# Reshaping a minibinder against a DUF3168 protein

We began with a helical minibinder of 66 residues that had no reliably predicted way of sitting on its target, a DUF3168 domain-containing protein, or possibly one domain of it.

Here is the target: MRQECGSRSKEIDIFIEMSLLIGEHISSVLGLSAVVASKFGERIFPIVIPEGISQYPYIVYGGLSIQPDYTKDGAGQDNTQVQVTVVGKGASETIEMANEIRYKLEGVRAGYAKFTVNDCTVSSIDVEYLQEIDAYAVNIVFNFKTNDK

And here is the starting design: DAAEYYRRLLKILPAFRGVKRDFRRYVARNGIRPSRRSFRRFVARRYPGKEAFELYLFYRFFNRNQ

Predicted starting complex, target first:
Amino acid sequence: MRQECGSRSKEIDIFIEMSLLIGEHISSVLGLSAVVASKFGERIFPIVIPEGISQYPYIVYGGLSIQPDYTKDGAGQDNTQVQVTVVGKGASETIEMANEIRYKLEGVRAGYAKFTVNDCTVSSIDVEYLQEIDAYAVNIVFNFKTNDK
Amino acid sequence: DAAEYYRRLLKILPAFRGVKRDFRRYVARNGIRPSRRSFRRFVARRYPGKEAFELYLFYRFFNRNQ
């Protein structure tokens, strides 16, 4: 039913679009790493995990918040928090892989057709055991600085 | 790829909104503090295995202050 308010739906659309834009950067950077490709293959997913996935390890990422710099003199930079979750079967192995992901993304700058990534810093890292799937998750929250165009 | 991503998300979001609404009602009725931990427990009792994890992960994306 139409329980959702229209403004919330538009916020979700904006959130999804920004997540997909950052996803271009994440996929590009991680896809160039032989170590990451060896461990994860194509199992780097935006926000949702495909239903048929049974292989470990995998990565799922999603935007947490987008804060446009709106007091602008024309510089127009967004602050986008993104969680990158690394899921694996062994605790030490999963942490080691998460550290590799951090190394590949932290501080990297890159340009794309519609935006640039000017910086990437780590806001937090946490580790948990997920008894529901008998797996470990390492959640890394990154802060990306981006400009449109 | 963006179209495929949108299609998958449009399928999942209504289900997640329903589960989140049920969770809010459950915690209010039982005097439980809403949190990542209590949400995880809530879905683990109702959605076994991978479904519970996927709902929990979605909760983390959209409820980062809990």

Every structure and binding effect you will hear about was computed, not measured. Each candidate was compared with the best design so far, the parent sequence, and substitutions always refer to the binder.

## E54M + L57I

The first candidate changed E54 and L57 in helix 3, neither with a dependable contact. Relative to the parent sequence, the pair seemed to disfavor predicted complex formation. The binder still had no settled position, so contacts could not explain why.

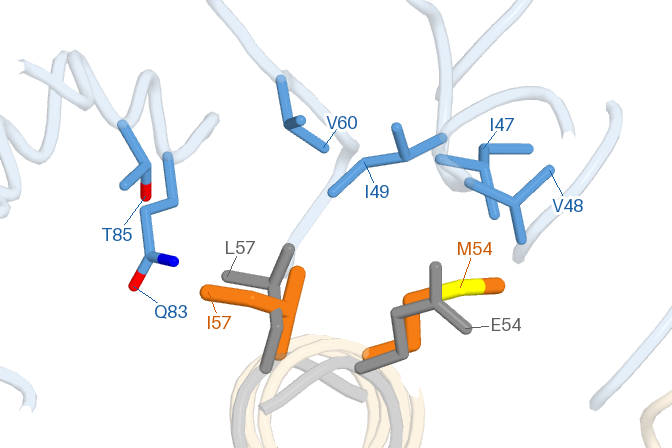
L57I + E54M near target V48, I49 and V60, with old side chains gray, new ones orange and target residues blue. In every panel, a dashed line is a polar contact in that particular model; the text goes by what most predictions agree on, which may be fewer bonds.

## Y5H + E54N

Next came Y5 in helix 1 and E54 again, both without known partners. What these substitutions did to predicted binding was strengthen it, and we had a new parent sequence.

A defined pose appeared. H5 rested on target P46, while N54 lay against target V48 and hydrogen-bonded to the backbone of I49. Asparagine's neutral amide plausibly suited exposed backbone amid hydrophobic side chains, though either substitution could have mattered.

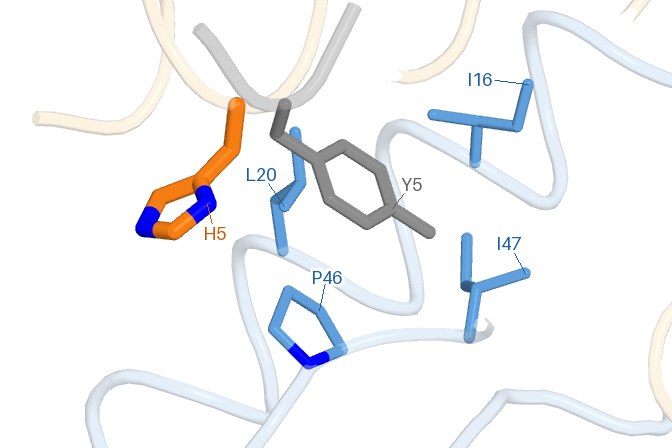
Y5H beside target I16, L20, P46 and I47.

## K50H + F53L

In helix 3, K50 lay along target I49 and I53, hydrogen-bonding to the latter's backbone. F53 touched target I49, Y58, V87, L130 and I133. Owing to their replacement, the modelled complex weakened.

H50 traded the backbone bond for one to target Y58, and L53 reached only target I49 and L130. Leucine may have underfilled a hydrophobic pocket sized for a ring.

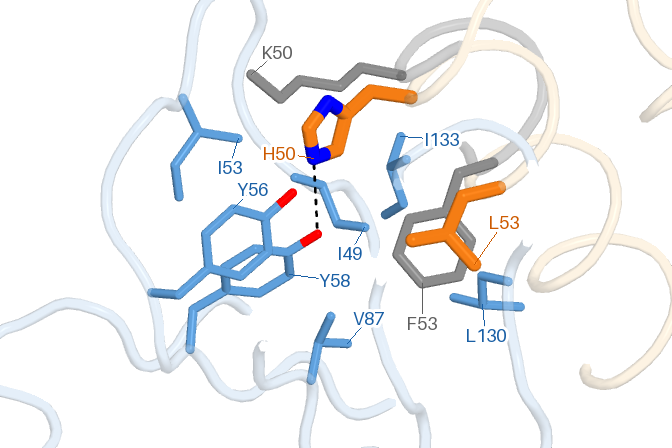
K50H + F53L among target I49, I53, Y58, V87, L130 and I133.

## F58L

F58, in helix 3, leaned on target I47 and V48. With leucine there, the prediction came out better than the parent sequence, and F58L was kept.

L58 touched only target V48. Elsewhere, binder Y56 met target L130, and binder K20 and R24 no longer sat near the like-charged target R8. Perhaps the smaller side chain allowed a more comfortable seating.

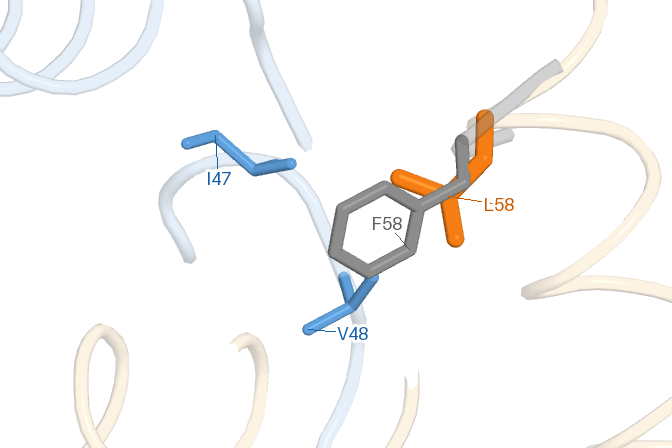
F58L next to target I47 and V48.

## A2T + L13R

In helix 1, A2 grazed target L20 and L13 grazed target I12. For this pair, the model expected binding to fall sharply.

T2 settled against target L20, and R13 met target I12 and formed a salt bridge with D13. Yet binder A44, K50 and Y56 lost packing elsewhere. A charge beside this hydrophobic patch may have shifted the binder, costing more than the bridge repaid.

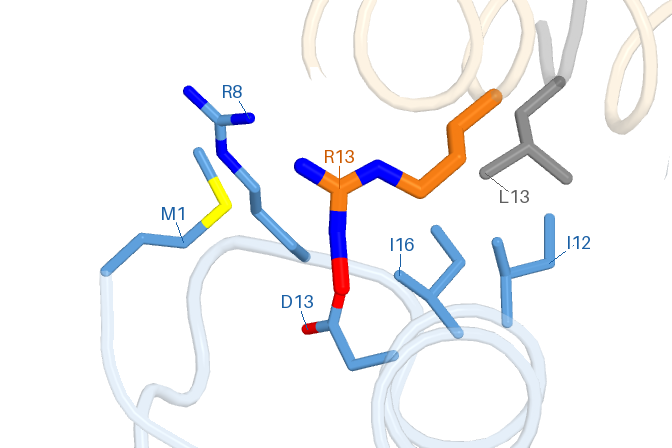
L13R with target R8, I12, D13 and I16.

## L9A + L58F

L9, in helix 1, nestled against target I16, I47 and V48, while L58 touched V48. Due to these substitutions, the predicted interaction was undermined.

A9 reached only target I47. F58 regained that same residue, but binder K20 and R24 again approached target R8. Restoring phenylalanine undid an earlier gain, so alanine's lost reach need not have been the whole cause.

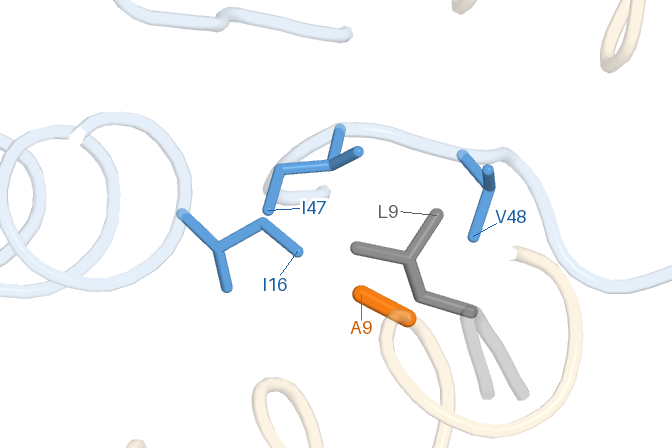
L9A facing target I16, I47 and V48.

## R8G + F61L

Binder R8, in helix 1, rested on target P50, and F61, in helix 3, covered target I47, Y61, G62 and Q83. Against the parent sequence, these substitutions seemed to leave predicted complex formation about unaffected, and neither was kept.

G8 had no lasting contact, while L61 found target F15, G62 and L64. Apparently the arginine was dispensable here, and leucine could find alternative packing.

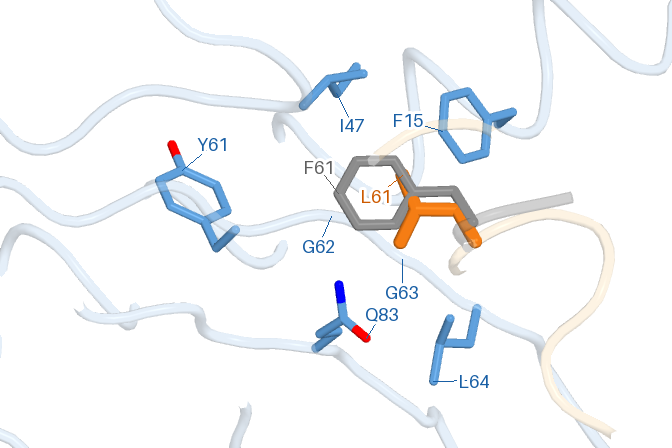
F61L among target F15, I47, Y61, G62, L64 and Q83.

## Y6E + K50L + F61Y + F62L

Y6 touched target I16, K50 held target I49 and I53, F61 covered its patch around target G62, and F62 met target I12 and F15. What the four substitutions did to predicted binding was weaken it greatly.

The binder no longer had a dependable pose. Losing aromatic packing and putting a charge beside target I16 were plausible causes, but none was isolated.

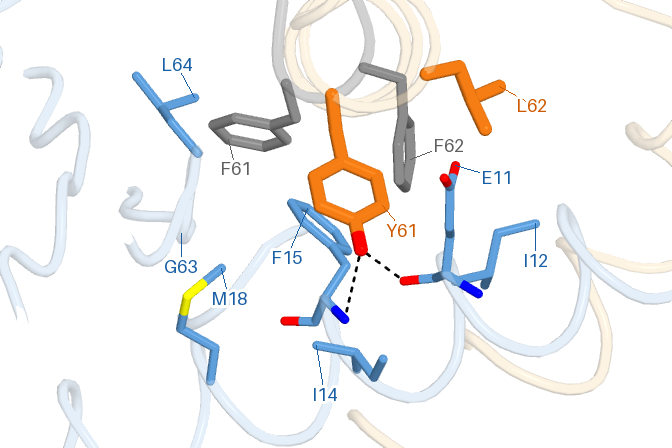
F61Y + F62L near target I12, F15 and L64.

## H5Y + R8Y

In helix 1, H5 sat on target P46 and R8 on target P50. Owing to the two tyrosines, the modelled complex weakened severely.

Both made contacts, Y5 with target F45, P46 and P50, and Y8 with target V48, P50 and E51. But binder R60 lost its salt bridge to target D126 and changed hydrogen-bond partners, and binder K50 stopped packing against target I53. The added bulk may have displaced helix 3.

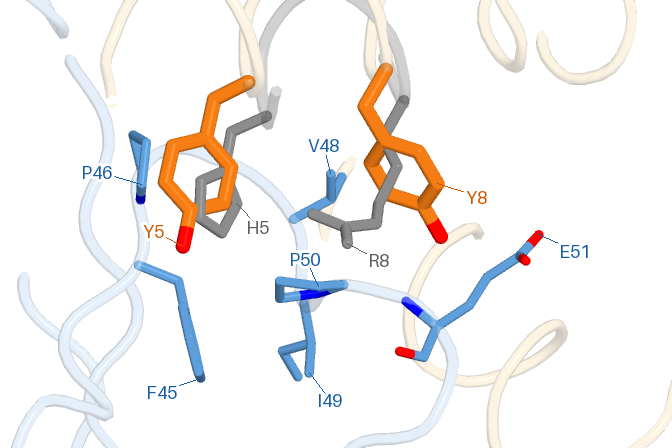
R8Y + H5Y along target F45, P46, V48, P50 and E51.

## L9R + G49H + N54H + R64Q

L9 occupied its hydrophobic patch, G49 brushed target E132 and I133, and N54 bonded to the backbone of target I49. R64, in the tail, touched target S65 and bonded to the backbone of L64. This candidate was predicted to be far worse than the parent sequence.

No reliable pose remained. Burying arginine among target I16, I47 and V48 looked costly, as did disturbing N54, but the causes could not be separated.

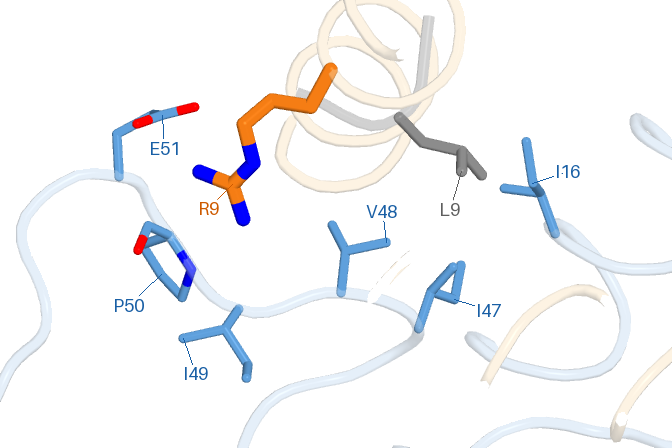
L9R near target I16, I47 and V48.

## N54M + F61L

N54 touched target V48 and bonded to the I49 backbone, while F61 spanned target I47, Y61, G62 and Q83. For these substitutions, the model expected binding to drop steeply.

M54 kept target V48, but its side chain could not replace the hydrogen bond. L61 touched target G62 and L64. Since F61L had been tolerated alongside R8G, suspicion fell mainly on losing asparagine.

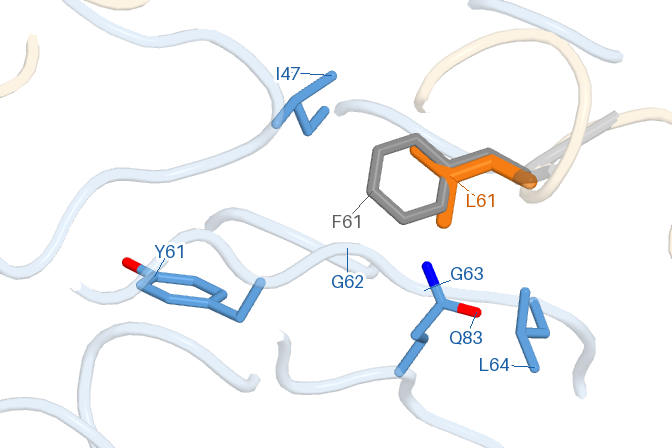
F61L beside target I47, Y61, G62, L64 and Q83.

## R8Y + R64S

Binder R8 lay on target P50, and binder R64 held target L64 and S65. Due to this pair, the predicted interaction was reinforced, and both substitutions were carried forward.

Y8 spread onto target V48 and E51, binder H5 gained V48, and S64 kept target L64 without the backbone bond. A ring plausibly suited this target loop. The earlier setback with R8Y now pointed toward H5Y, or toward crowding between two tyrosines.

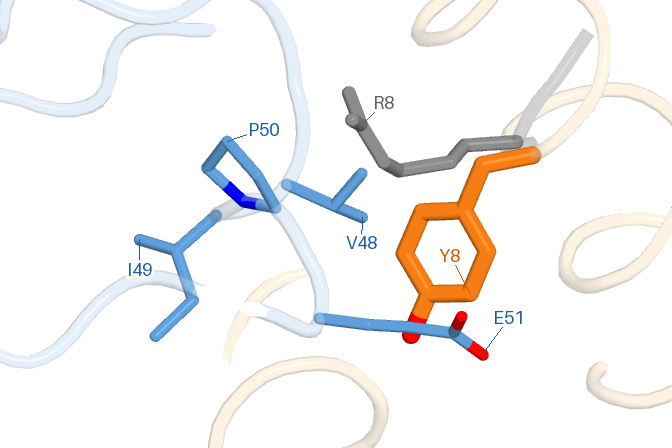
R8Y against target V48, I49, P50 and E51.

## R17L + G49P + K50L + S64P

R17, in helix 1, touched target I12, and G49 skimmed target E132 and I133. K50 still held target I49 and I53, and S64 touched target L64. Relative to the parent sequence, the set seemed to favor predicted complex formation, and all four stayed.

L17, L50 and P64 retained those partners, though the backbone bond to target I53 disappeared, and P49 settled on target E132. Leucines probably suited the target's isoleucines, and proline may have steadied the start of helix 3. No substitution could take sole credit.

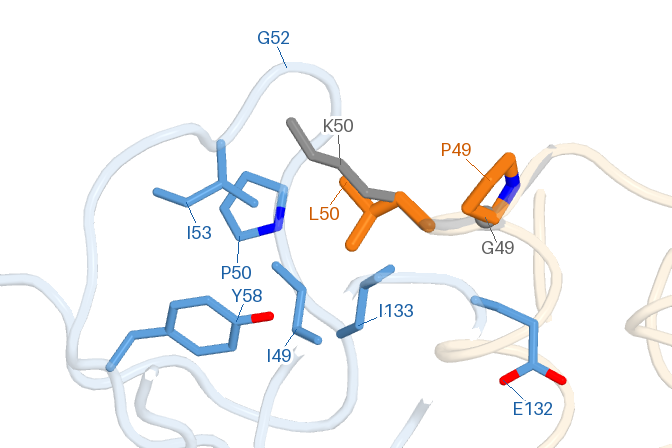
K50L + G49P near target I49, I53, E132 and I133.

## N54W

N54 now packed against target V48 and I49, still bonding to the I49 backbone. What tryptophan did to predicted binding was weaken it drastically.

W54 kept those contacts, including a backbone bond, and added target Y58. However, binder L50 lost target I49 and I53, and binder L9 lost V48. The large ring probably pushed its neighbors away, suggesting that size mattered here as well as hydrogen bonding.

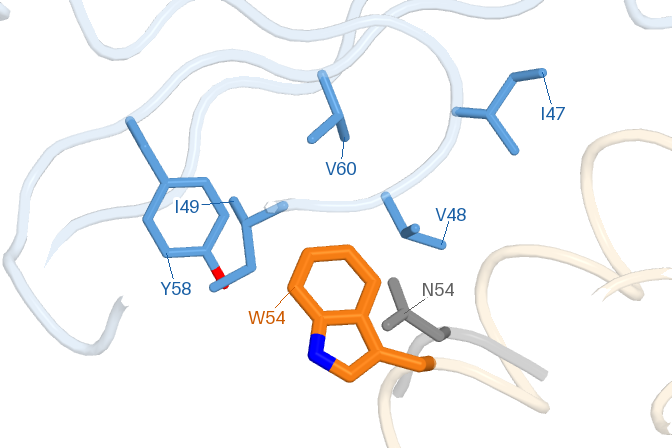
N54W among target V48, I49, Y58 and V60.

## I12N + P64W

Binder I12, in helix 1, touched target V48, and P64 touched target L64. Owing to these substitutions, the modelled complex became much weaker.

N12 made no persistent contact, while W64 added target V141. Binder H5, L13 and L57 also lost packing. Either a polar residue at the hydrophobic rim or a bulky tail could have unsettled the fit.

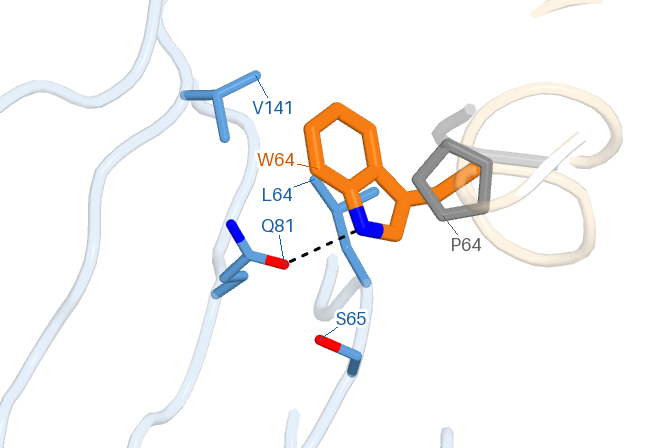
P64W near target L64, S65, Q81 and V141.

## P14R + Y47F

Neither P14, in helix 1, nor Y47, in the loop before helix 3, touched the target consistently. Replacing them gave a better prediction than the parent sequence, and both were adopted.

The new residues made no steady contact either, although binder Y8 gained target P50 and binder L9 regained I16. The effect was presumably indirect, perhaps because removing proline let helix 1 form more regularly.

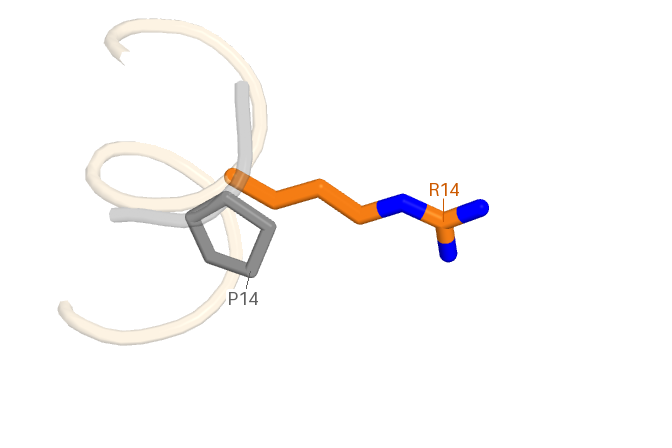
P14R, with no target residue close enough to draw.

## R40N + P49R + R60Y + F61T

R40, in helix 2, formed salt bridges with target E128 and E132, and P49 touched E132. R60, in helix 3, paired with target D126 and E128 and hydrogen-bonded to Q83, while F61 packed broadly nearby. For this set, the model expected binding to fall heavily.

N40 merely brushed target E132, and R49 touched it without a salt bridge. Y60 only packed against target Q83 and N139, and T61 kept just target F15 and L64. Binder R36 picked up target E128, but that apparently could not offset the lost charge pairs and aromatic surface.

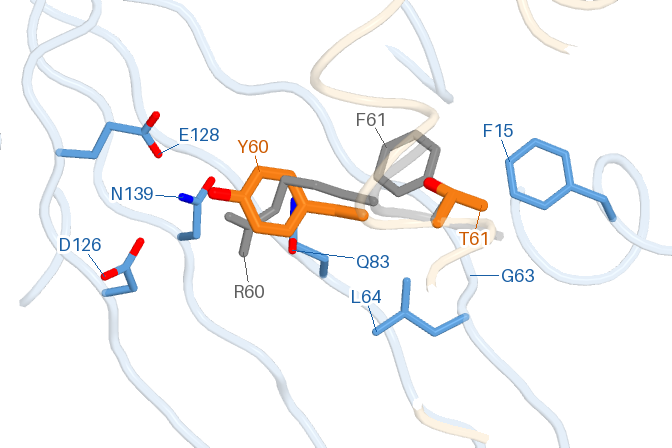
F61T + R60Y with target F15, L64, Q83, D126, E128 and N139.

## What this target wants

The best design was the one that added P14R + Y47F: DAAEHYRYLLKILRAFLGVKRDFRRYVARNGIRPSRRSFRRFVARRFPPLEAFNLYLLYRFFNPNQ

It had a confidently modelled interface and was predicted to bind far better than the start.

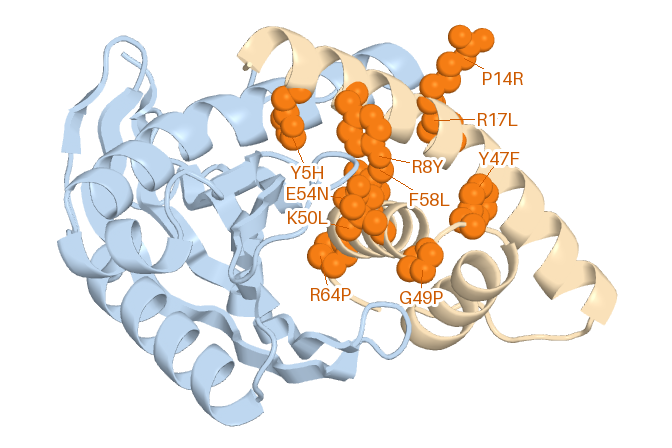
The final complex, target pale blue and binder pale orange, with side chains that differ from the start as orange spheres.

The predictions favored a hydrophobic face wrapped around the target's loop from I47 to I53. On the binder, that meant H5 and Y8 near target P50, aliphatic L9 and I12 against V48, and L50 beside I53. At its center, binder position 54 called for a compact hydrogen-bonding residue, asparagine, at the backbone of target I49.

Around that, the favored designs kept binder F53 in the pocket by target V87 and L130, L57 on target V60, and L13, F61 and F62 around target F15, with leucine preferred to phenylalanine at 58. Binder R40 and R60 supplied positive charge for target D126, E128 and E132.

The predictions argued against bulk at binder position 54. More tentatively, since these substitutions came in groups, they disfavored charged or polar residues at 9, 12 and 13, tyrosine at 5, a smaller side chain at 53, and removing the arginines at 40 and 60. A new contact was often a poor bargain when it came with the loss of established ones.